# Changing a minibinder against a nuclear transport factor 2 family protein

The starting design is a 63-residue minibinder, two helices joined by a loop, that lies against a nuclear transport factor 2 family protein from Piscirickettsiaceae.

Target: MANHQRALNDYVSLYETMNLGDLGHLERFFASNARFKDPFNDVQGLDKIQRVFENMFSDLDYPTFSVDEAYLNDDIAYLKWRFNAQLKGKQILIVGLSRVVFNDQGLVSEHIDYWDASEQFYMKLPIIGAVLRFVQRKVSAS

Starting design: SSEDAIDEALLEMAKDDLDILKAFGGEEYANGPHASLSREAMAFLRRMIRSLRARLRERRARR

The predicted pose of the binder on its target:
């Protein structure tokens, strides 16, 4: 319990303060064969996890996480967070929950994001969102 | 012209959608649960962009 609480605190701090320089030190946080999954990624291995974060910084402006809630039960943590970024001046806001598993060494072995990509991402796109809203109206009144 | 203004606005919206989809794992690194949806959405947008550009070129050539 105490070892995993320190690991969780350090992981939250990484998320809230992450920058490109931190990406060279991810072995301090992730097991070498860790799994990382979100609506767009399902990867295993530290090098692939590093690439997910590198792409985030390369493709988005000012990507930031704010962790609003963190709960630990034994080796499993649940984090509720807000993600903010911009792309060409348009705001991207995602609210999500992560299930994080720590191994016996206090390293993350599994990180899975749960958030509604339809509501918070696809529906917000001007063209794609309009198409989805039209389809949604056709099926929701049944 | 007003037709050109509408097509340019739609073109910018489609390009913005495409850029956002690319940023969230759309191109060479997309193996999550929504990878196929994102690829289909991008394919649709690329077809729409090509169509809008062709319409703008054709109208400008007639003028």
């Amino acid at each position: 319990m105490a070892n995993h609480q320190r690991a969780l605190n350090d992981y939250v701090s990484l998320y809230e303060t992450m920058n490109l320089g931190d990406l060279g030190h991810l072995e301090r946080f992730f097991a070498s064969n860790a799994r990382f999954k979100d609506p767009f990624n399902d990867v295993q291995g530290l090098d692939k996890i590093q690439r997910v974060f590198e792409n985030m910084f390369s493709d988005l402006d000012y990507p930031t996480f704010s962790v609003d809630e963190a709960y630990l039960n034994d080796d499993i943590a649940y984090l509720k967070w807000r993600f903010n970024a911009q792309l060409k001046g348009k705001q991207i806001l995602i609210v999500g929950l992560s299930r994080v598993v720590f191994n016996d060494q206090g390293l993350v072995s599994e990180h899975i994001d749960y958030w509604d990509a339809s509501e918070q991402f696809y529906m917000k796109l001007p063209i794609i969102g309009a198409v989805l809203r039209f389809v949604q109206r056709k099926v929701s009144a049944s | 012209s007003s037709e050109d203004a509408i097509d340019e606005a739609l073109l910018e919206m489609a390009k913005d959608d495409l850029d956002i989809l690319k940023a969230f794992g759309g191109e060479e690194y997309a193996n999550g649960p929504h990878a196929s949806l994102s690829r289909e959405a991008m394919a649709f947008l690329r077809r729409m962009i090509r169509s809008l550009r062709a319409r703008l070129r054709e109208r400008r050539a007639r003028r």

On the binder's first helix, F24 sits in a hydrophobic pocket lined by target F40, L60, F83, I92, I94 and F121. The loop passes target F40 and V52, and both helices meet the target's Y122 to I128 stretch. All structures and binding outcomes here are computed, not measured. Each variant is compared with the reference, the best design so far.

## D to L at position 17, Y to F at position 29

Binder D17 hydrogen-bonds to the backbone of target I127 and I128, while Y29 rests on target V52. Does this variant outperform the reference at binding?

Prediction: No, it underperforms by a wide margin, and no reliable pose emerges. Leucine cannot make aspartate's hydrogen bonds, a plausible cause, though the change at position 29 may contribute.

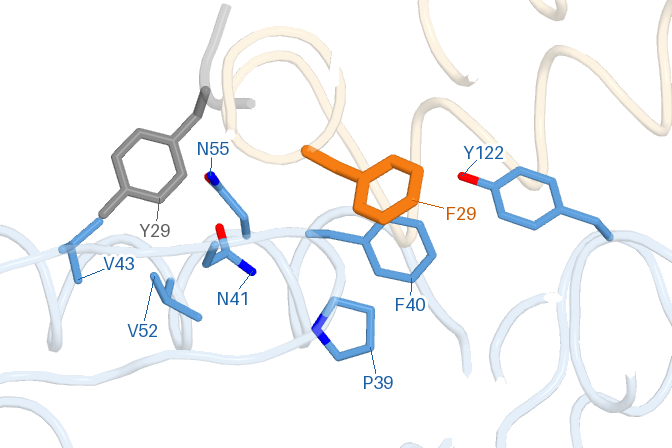
Y to F at position 29, overlaid on the reference pose, with the old side chain gray, the new one orange and target residues including V43 and V52 blue. Each close-up shows one of several predicted models, with close polar atoms joined by dashes; the discussion ignores those that don't recur across predictions.

## D to M at position 16, G to A at position 25

Binder D16 forms a salt bridge with target K90, and G25 has no lasting contact. What's the binding verdict on these changes?

Prediction: Favorable, with stronger binding expected. M16 lies against target L87, K88, K90 and P126, and A25 meets target F40. Nonpolar contact, including with the lysines' carbon stems, may outweigh the lost salt bridge. Both changes carry forward.

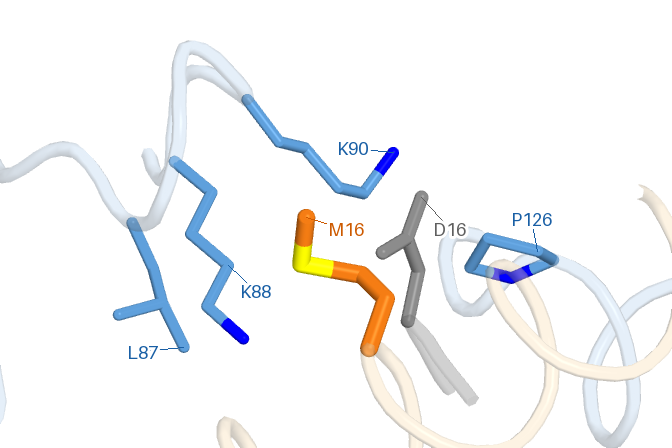
D to M at position 16, with target L87, K88, K90 and P126.

## D to I at position 17, A to Y at position 30

Binder D17 bonds to the target backbone at I127 and I128, and A30 grazes target F40. Does this variant enhance binding?

Prediction: No, it sharply reduces modelled binding and leaves the binder's placement uncertain. Isoleucine also lacks a hydrogen-bonding side chain, although the bulky tyrosine could add its own penalty.

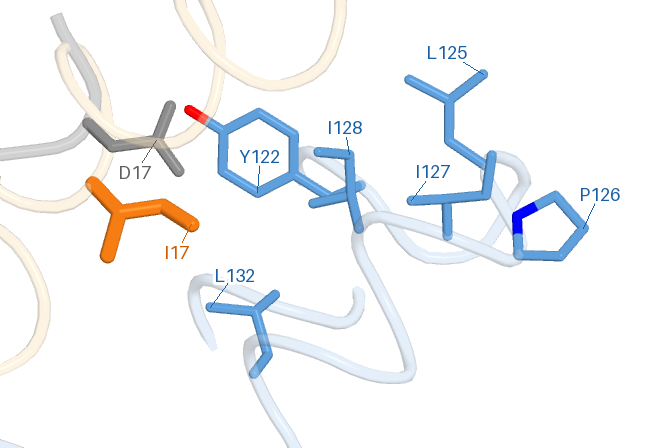
D to I at position 17, with target L125, P126, I127 and I128.

## A to I at position 9, A to E at position 25

Binder A9 has no regular partner on the target, while A25 touches target F40. Does binding rise after these changes?

Prediction: No, computed binding falls. I9 remains uninvolved, and E25 trades the F40 contact for a backbone hydrogen bond to target N55. A long, charged side chain may suit this spot less well than alanine.

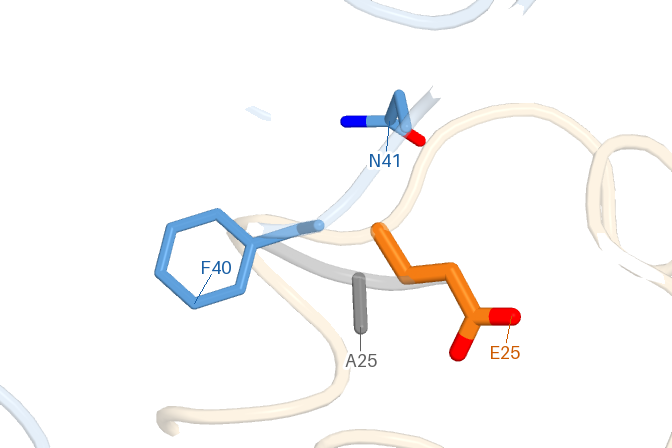
A to E at position 25, with target F40 and N41.

## A to G at position 14, M to K at position 48

Binder A14 brushes target I127, and M48 sits against that same residue. What do these changes do to the interaction?

Prediction: They are expected to loosen it. G14 still brushes I127, but the new lysine makes no stable contact, and binder G32 loses its backbone bond to target F40. Lost hydrophobic cover and a helix destabilized by glycine are both plausible causes.

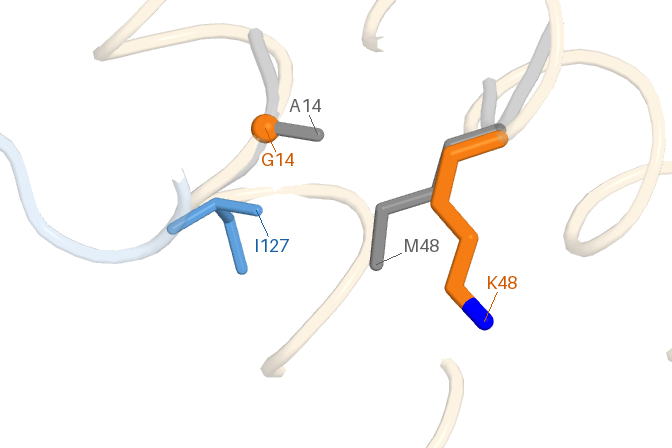
A to G at position 14 and M to K at position 48, with target I127.

## G to Y at position 32, A to N at position 41

Binder G32 shares a backbone hydrogen bond with target F40, and A41 touches target I128. Does this variant outperform the reference?

Prediction: No, it underperforms in modelled binding. Y32 lies against target K37 and D42, while binder P33 and H34 lose hold of target P39. The new asparagine still meets I128, where its polar amide is probably a poor match.

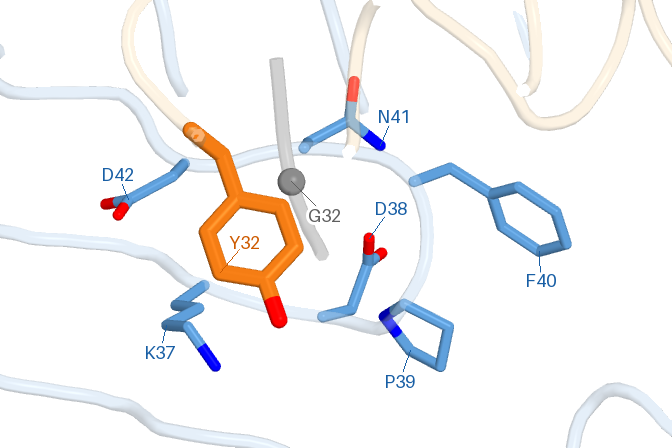
G to Y at position 32, with target K37, P39, F40 and D42.

## Y to E at position 29, A to L at position 41

In the reference, binder Y29 contacts target V43, K48 and R51, hydrogen-bonding to the last, and A41 meets target I128. What's the binding verdict?

Prediction: Favorable, with stronger computed binding. E29 forms a salt bridge with target R51, and L41 spans target Y122 and I128. Charge pairing, fuller hydrophobic packing or both could explain the gain. Both changes join the reference.

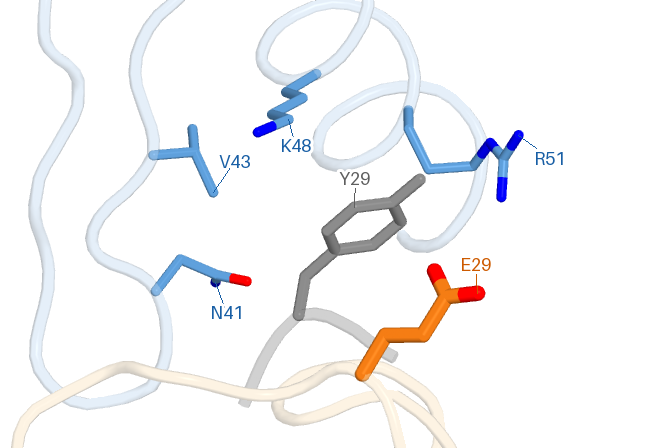
Y to E at position 29, with target V43, K48 and R51.

## E to L at position 29, G to P at position 32

Binder E29 pairs with target R51, and G32 bonds to the backbone of target F40. Does this variant enhance binding?

Prediction: No, expected binding is about the same, so the reference stays. L29 only skims R51, and P32 has no persistent contact. Neither the salt bridge nor that backbone bond seems essential, unless one change offsets the other.

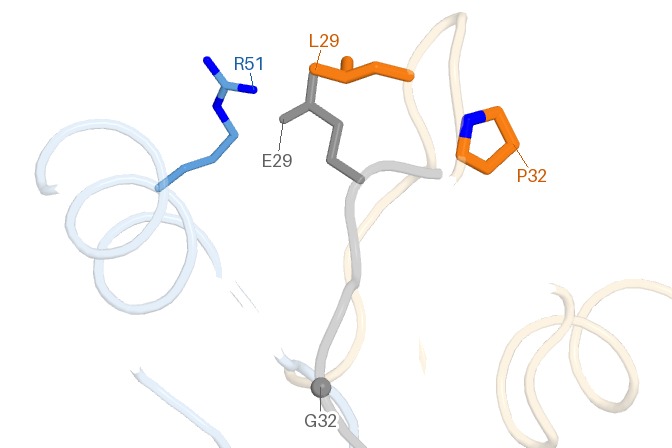
G to P at position 32 and E to L at position 29, with target R51 and the old binder overlaid on the new pose.

## M to R at position 13, D to P at position 17

Binder M13 covers target P126 and I127, beside the hydrogen bonds from D17 to the target backbone. Does binding rise after these changes?

Prediction: No, modelled binding falls steeply, with no dependable pose. Proline removes the carboxylate and may distort the helix, while arginine brings charge to a nonpolar patch.

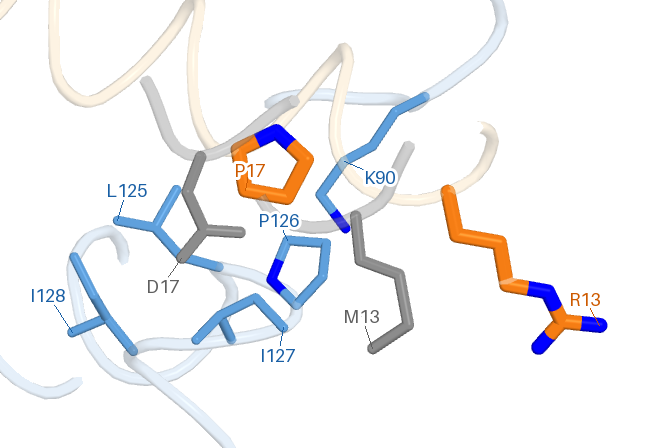
D to P at position 17 and M to R at position 13, overlaid on the reference pose, with target P126, I127 and I128.

## F to Y at position 24, L to A at position 37

Binder F24 occupies the hydrophobic pocket, and L37 leans on target Y122. What do these changes do to the interaction?

Prediction: They greatly loosen the computed interaction. Y24 stays in the pocket, touching target W115 but no longer F83, and A37 falls short of Y122. Burying a hydroxyl may be costly, as may losing leucine's packing.

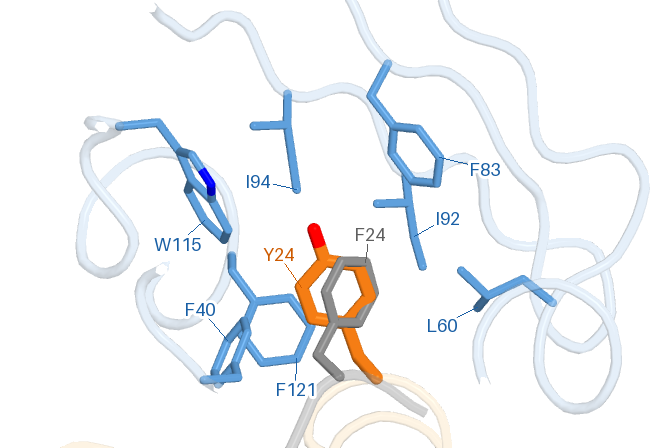
F to Y at position 24, with target F40, F83, W115 and F121.

## L to M at position 21, A to H at position 23

Binder L21 contacts target F121, and A23 fits against target D59 and L60. Does this variant outperform the reference?

Prediction: No, it is expected to bind far more weakly. M21 adds target L125 and I128, and H23 exchanges target L60 for L87. Binder M16 and I20 lose target L87 and I92 respectively, so the larger histidine may be displacing its neighbors.

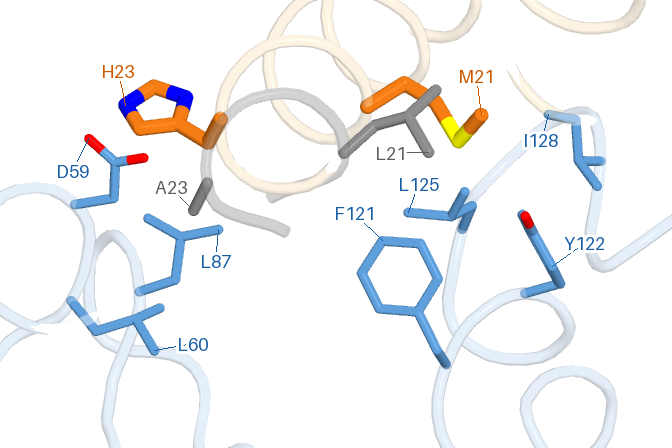
A to H at position 23 and L to M at position 21, with target D59, L60, L87 and F121.

## L to I at position 21, F to K at position 24

Binder L21 and F24 both touch target F121, the latter from within the pocket. What's the binding verdict?

Prediction: Unfavorable, with much weaker modelled binding. I21 touches target F121 and L125. K24 reaches target F40, W115 and F121 but misses L60, F83, I92 and I94. A charge in this oily pocket is the likeliest problem.

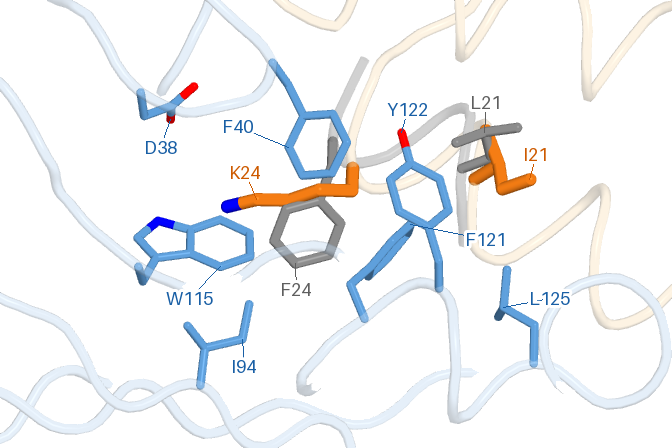
F to K at position 24 and L to I at position 21, with target F40, W115, F121 and L125.

## M to V at position 13, M to E at position 16

Binder M13 rests on target P126 and I127, and M16 on target L87, K88, K90 and P126. Does this variant enhance binding?

Prediction: No, it greatly reduces computed binding. V13 keeps both partners, but E16 hardly reaches K90. Together with the starting aspartate, this suggests that position 16 benefits more from nonpolar packing than from negative charge, despite the nearby lysines.

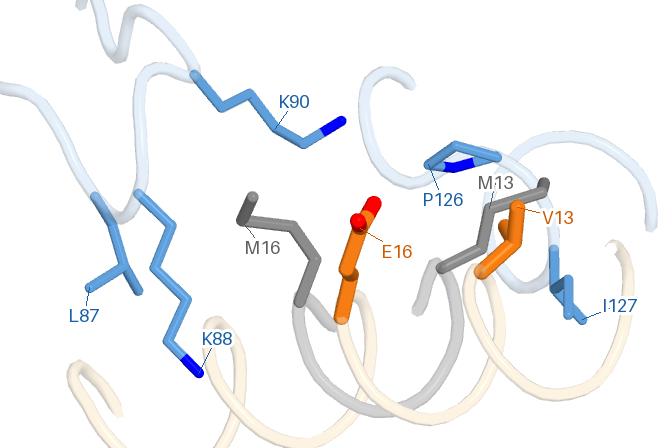
M to E at position 16 and M to V at position 13, with target K90, P126 and I127.

## L to Y at position 18, E to G at position 27

Neither binder L18 nor E27 touches the target consistently. Does binding rise after these changes?

Prediction: Yes, modelled binding rises, and both changes are kept. Y18 makes no lasting contact and G27 only grazes target N55, so their own contacts do not explain the gain. Glycine may let the loop settle differently, since binder E29 now lies against target K48 and R51.

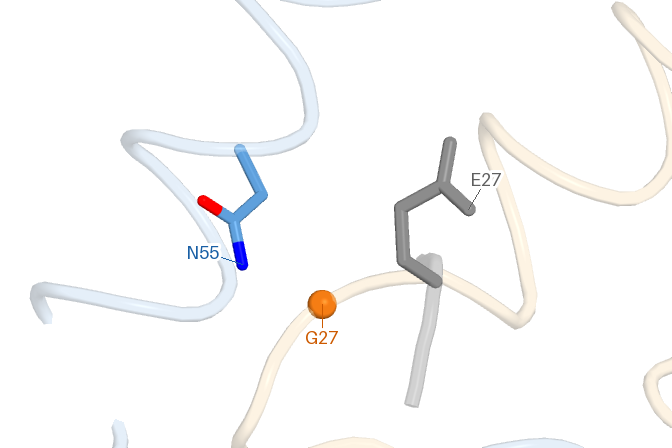
E to G at position 27, with target N55 and the old binder overlaid on the new pose.

## F to A at position 24, N to Y at position 31

Binder F24 fills the pocket, and N31 now hydrogen-bonds to the backbone of target F40 and D42. What do these changes do to the interaction?

Prediction: They are expected to loosen it severely. A24 retains only target F40 and F121, while Y31 shifts to target V43 and R51. The underfilled pocket and the lost bonds to the target backbone probably both matter.

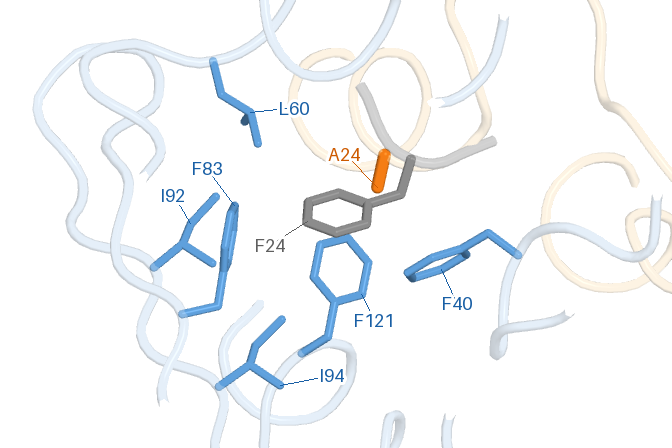
F to A at position 24, with target F40, L60, I92, I94 and F121.

## D to N at position 19, L to F at position 37

Binder D19 touches target L87 and forms a salt bridge with K88, while L37 meets target Y122. Does this variant outperform the reference?

Prediction: No, it underperforms in computed binding. N19 keeps L87 and F37 keeps Y122, but the salt bridge is gone. Losing the charge is a plausible cause, though the larger ring may also fit less well.

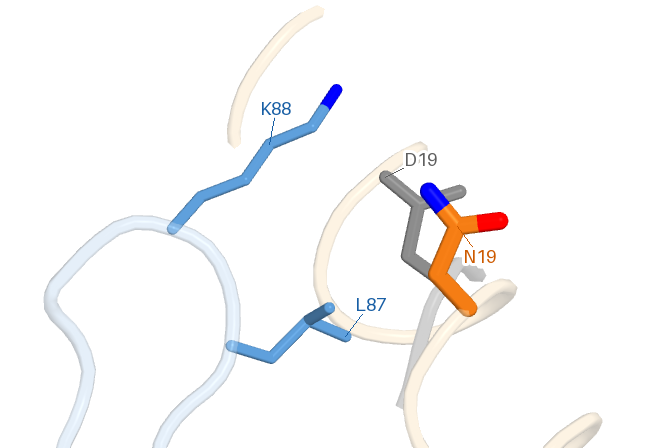
D to N at position 19, with target L87 and K88.

## G to Q at position 27, M to V at position 48

Binder G27 lightly touches target N55, and M48 covers target I127. What's the binding verdict?

Prediction: Unfavorable, with far weaker binding expected. Q27 reaches target V52, but binder E29 loses its packing on target K48 and R51, and N31 its bond to target F40. V48 loses I127. A rearranged loop and valine's shorter reach may share the blame.

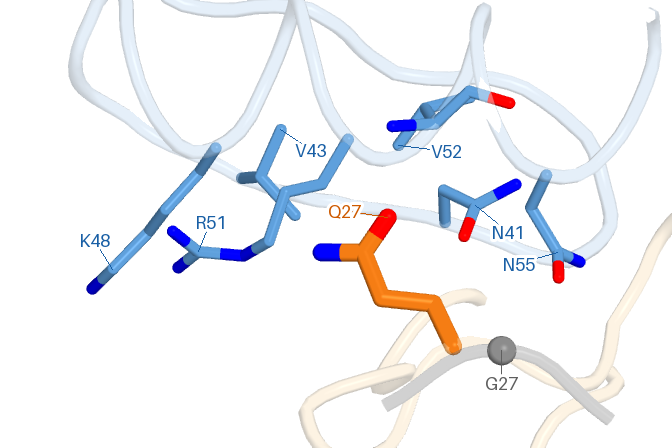
G to Q at position 27, with target K48, R51, V52 and N55.

## A to V at position 25, N to R at position 31

Binder A25 now just brushes target F40, while N31 bonds to the backbone of target F40 and D42. Does this variant enhance binding?

Prediction: No, it reduces modelled binding. V25 makes a backbone hydrogen bond to target N55, and R31 only skims target F40, N41 and D42. Compact asparagine seems better suited to this backbone, though valine's added bulk could contribute.

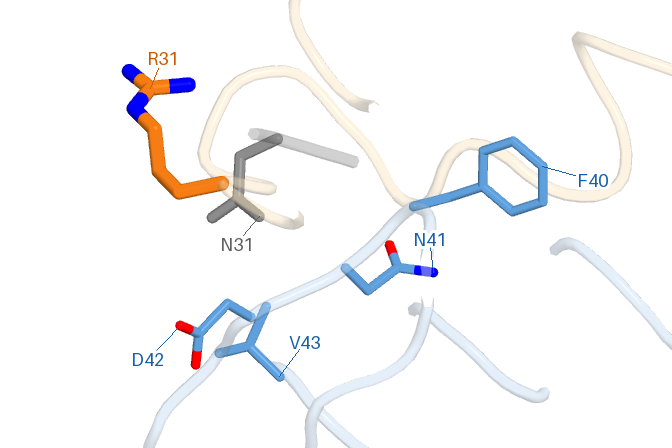
N to R at position 31, with target F40, N41, D42 and V43.

## What does this target want from a binder?

The best design overall carries M16, Y18, A25, G27, E29 and L41, and is predicted to bind far better than the start. These changes arrive in pairs, so none earns credit alone.

Final design: SSEDAIDEALLEMAKMDYDILKAFAGGEEANGPHASLSRELMAFLRRMIRSLRARLRERRARR

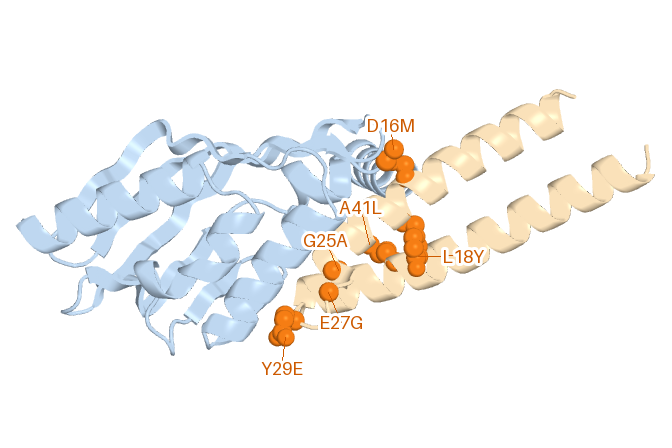
The final complex, with the target pale blue, the binder pale orange and side chains that differ from the start as orange spheres.

The predictions favor phenylalanine at binder position 24, filling the hydrophobic pocket, and aspartate at position 17, bonding to the backbone of target I127 and I128. Every variant replacing either fares far worse, though always alongside a second change.

Around these, they favor nonpolar side chains with enough reach: M16 against target K90 and P126, L41 across target Y122 and I128, and M48 on target I127. An acid suits binder position 19, opposite target K88, while the salt bridge from E29 to target R51 appears more dispensable. In and near the binder's loop, they favor small residues at positions 23, 25 and 27, and asparagine at 31 to meet the target backbone.

They argue against charge, a hydroxyl or a small side chain in the pocket, polar residues facing target I127 and I128 from the second helix, an acid at position 16, and extra bulk at position 31.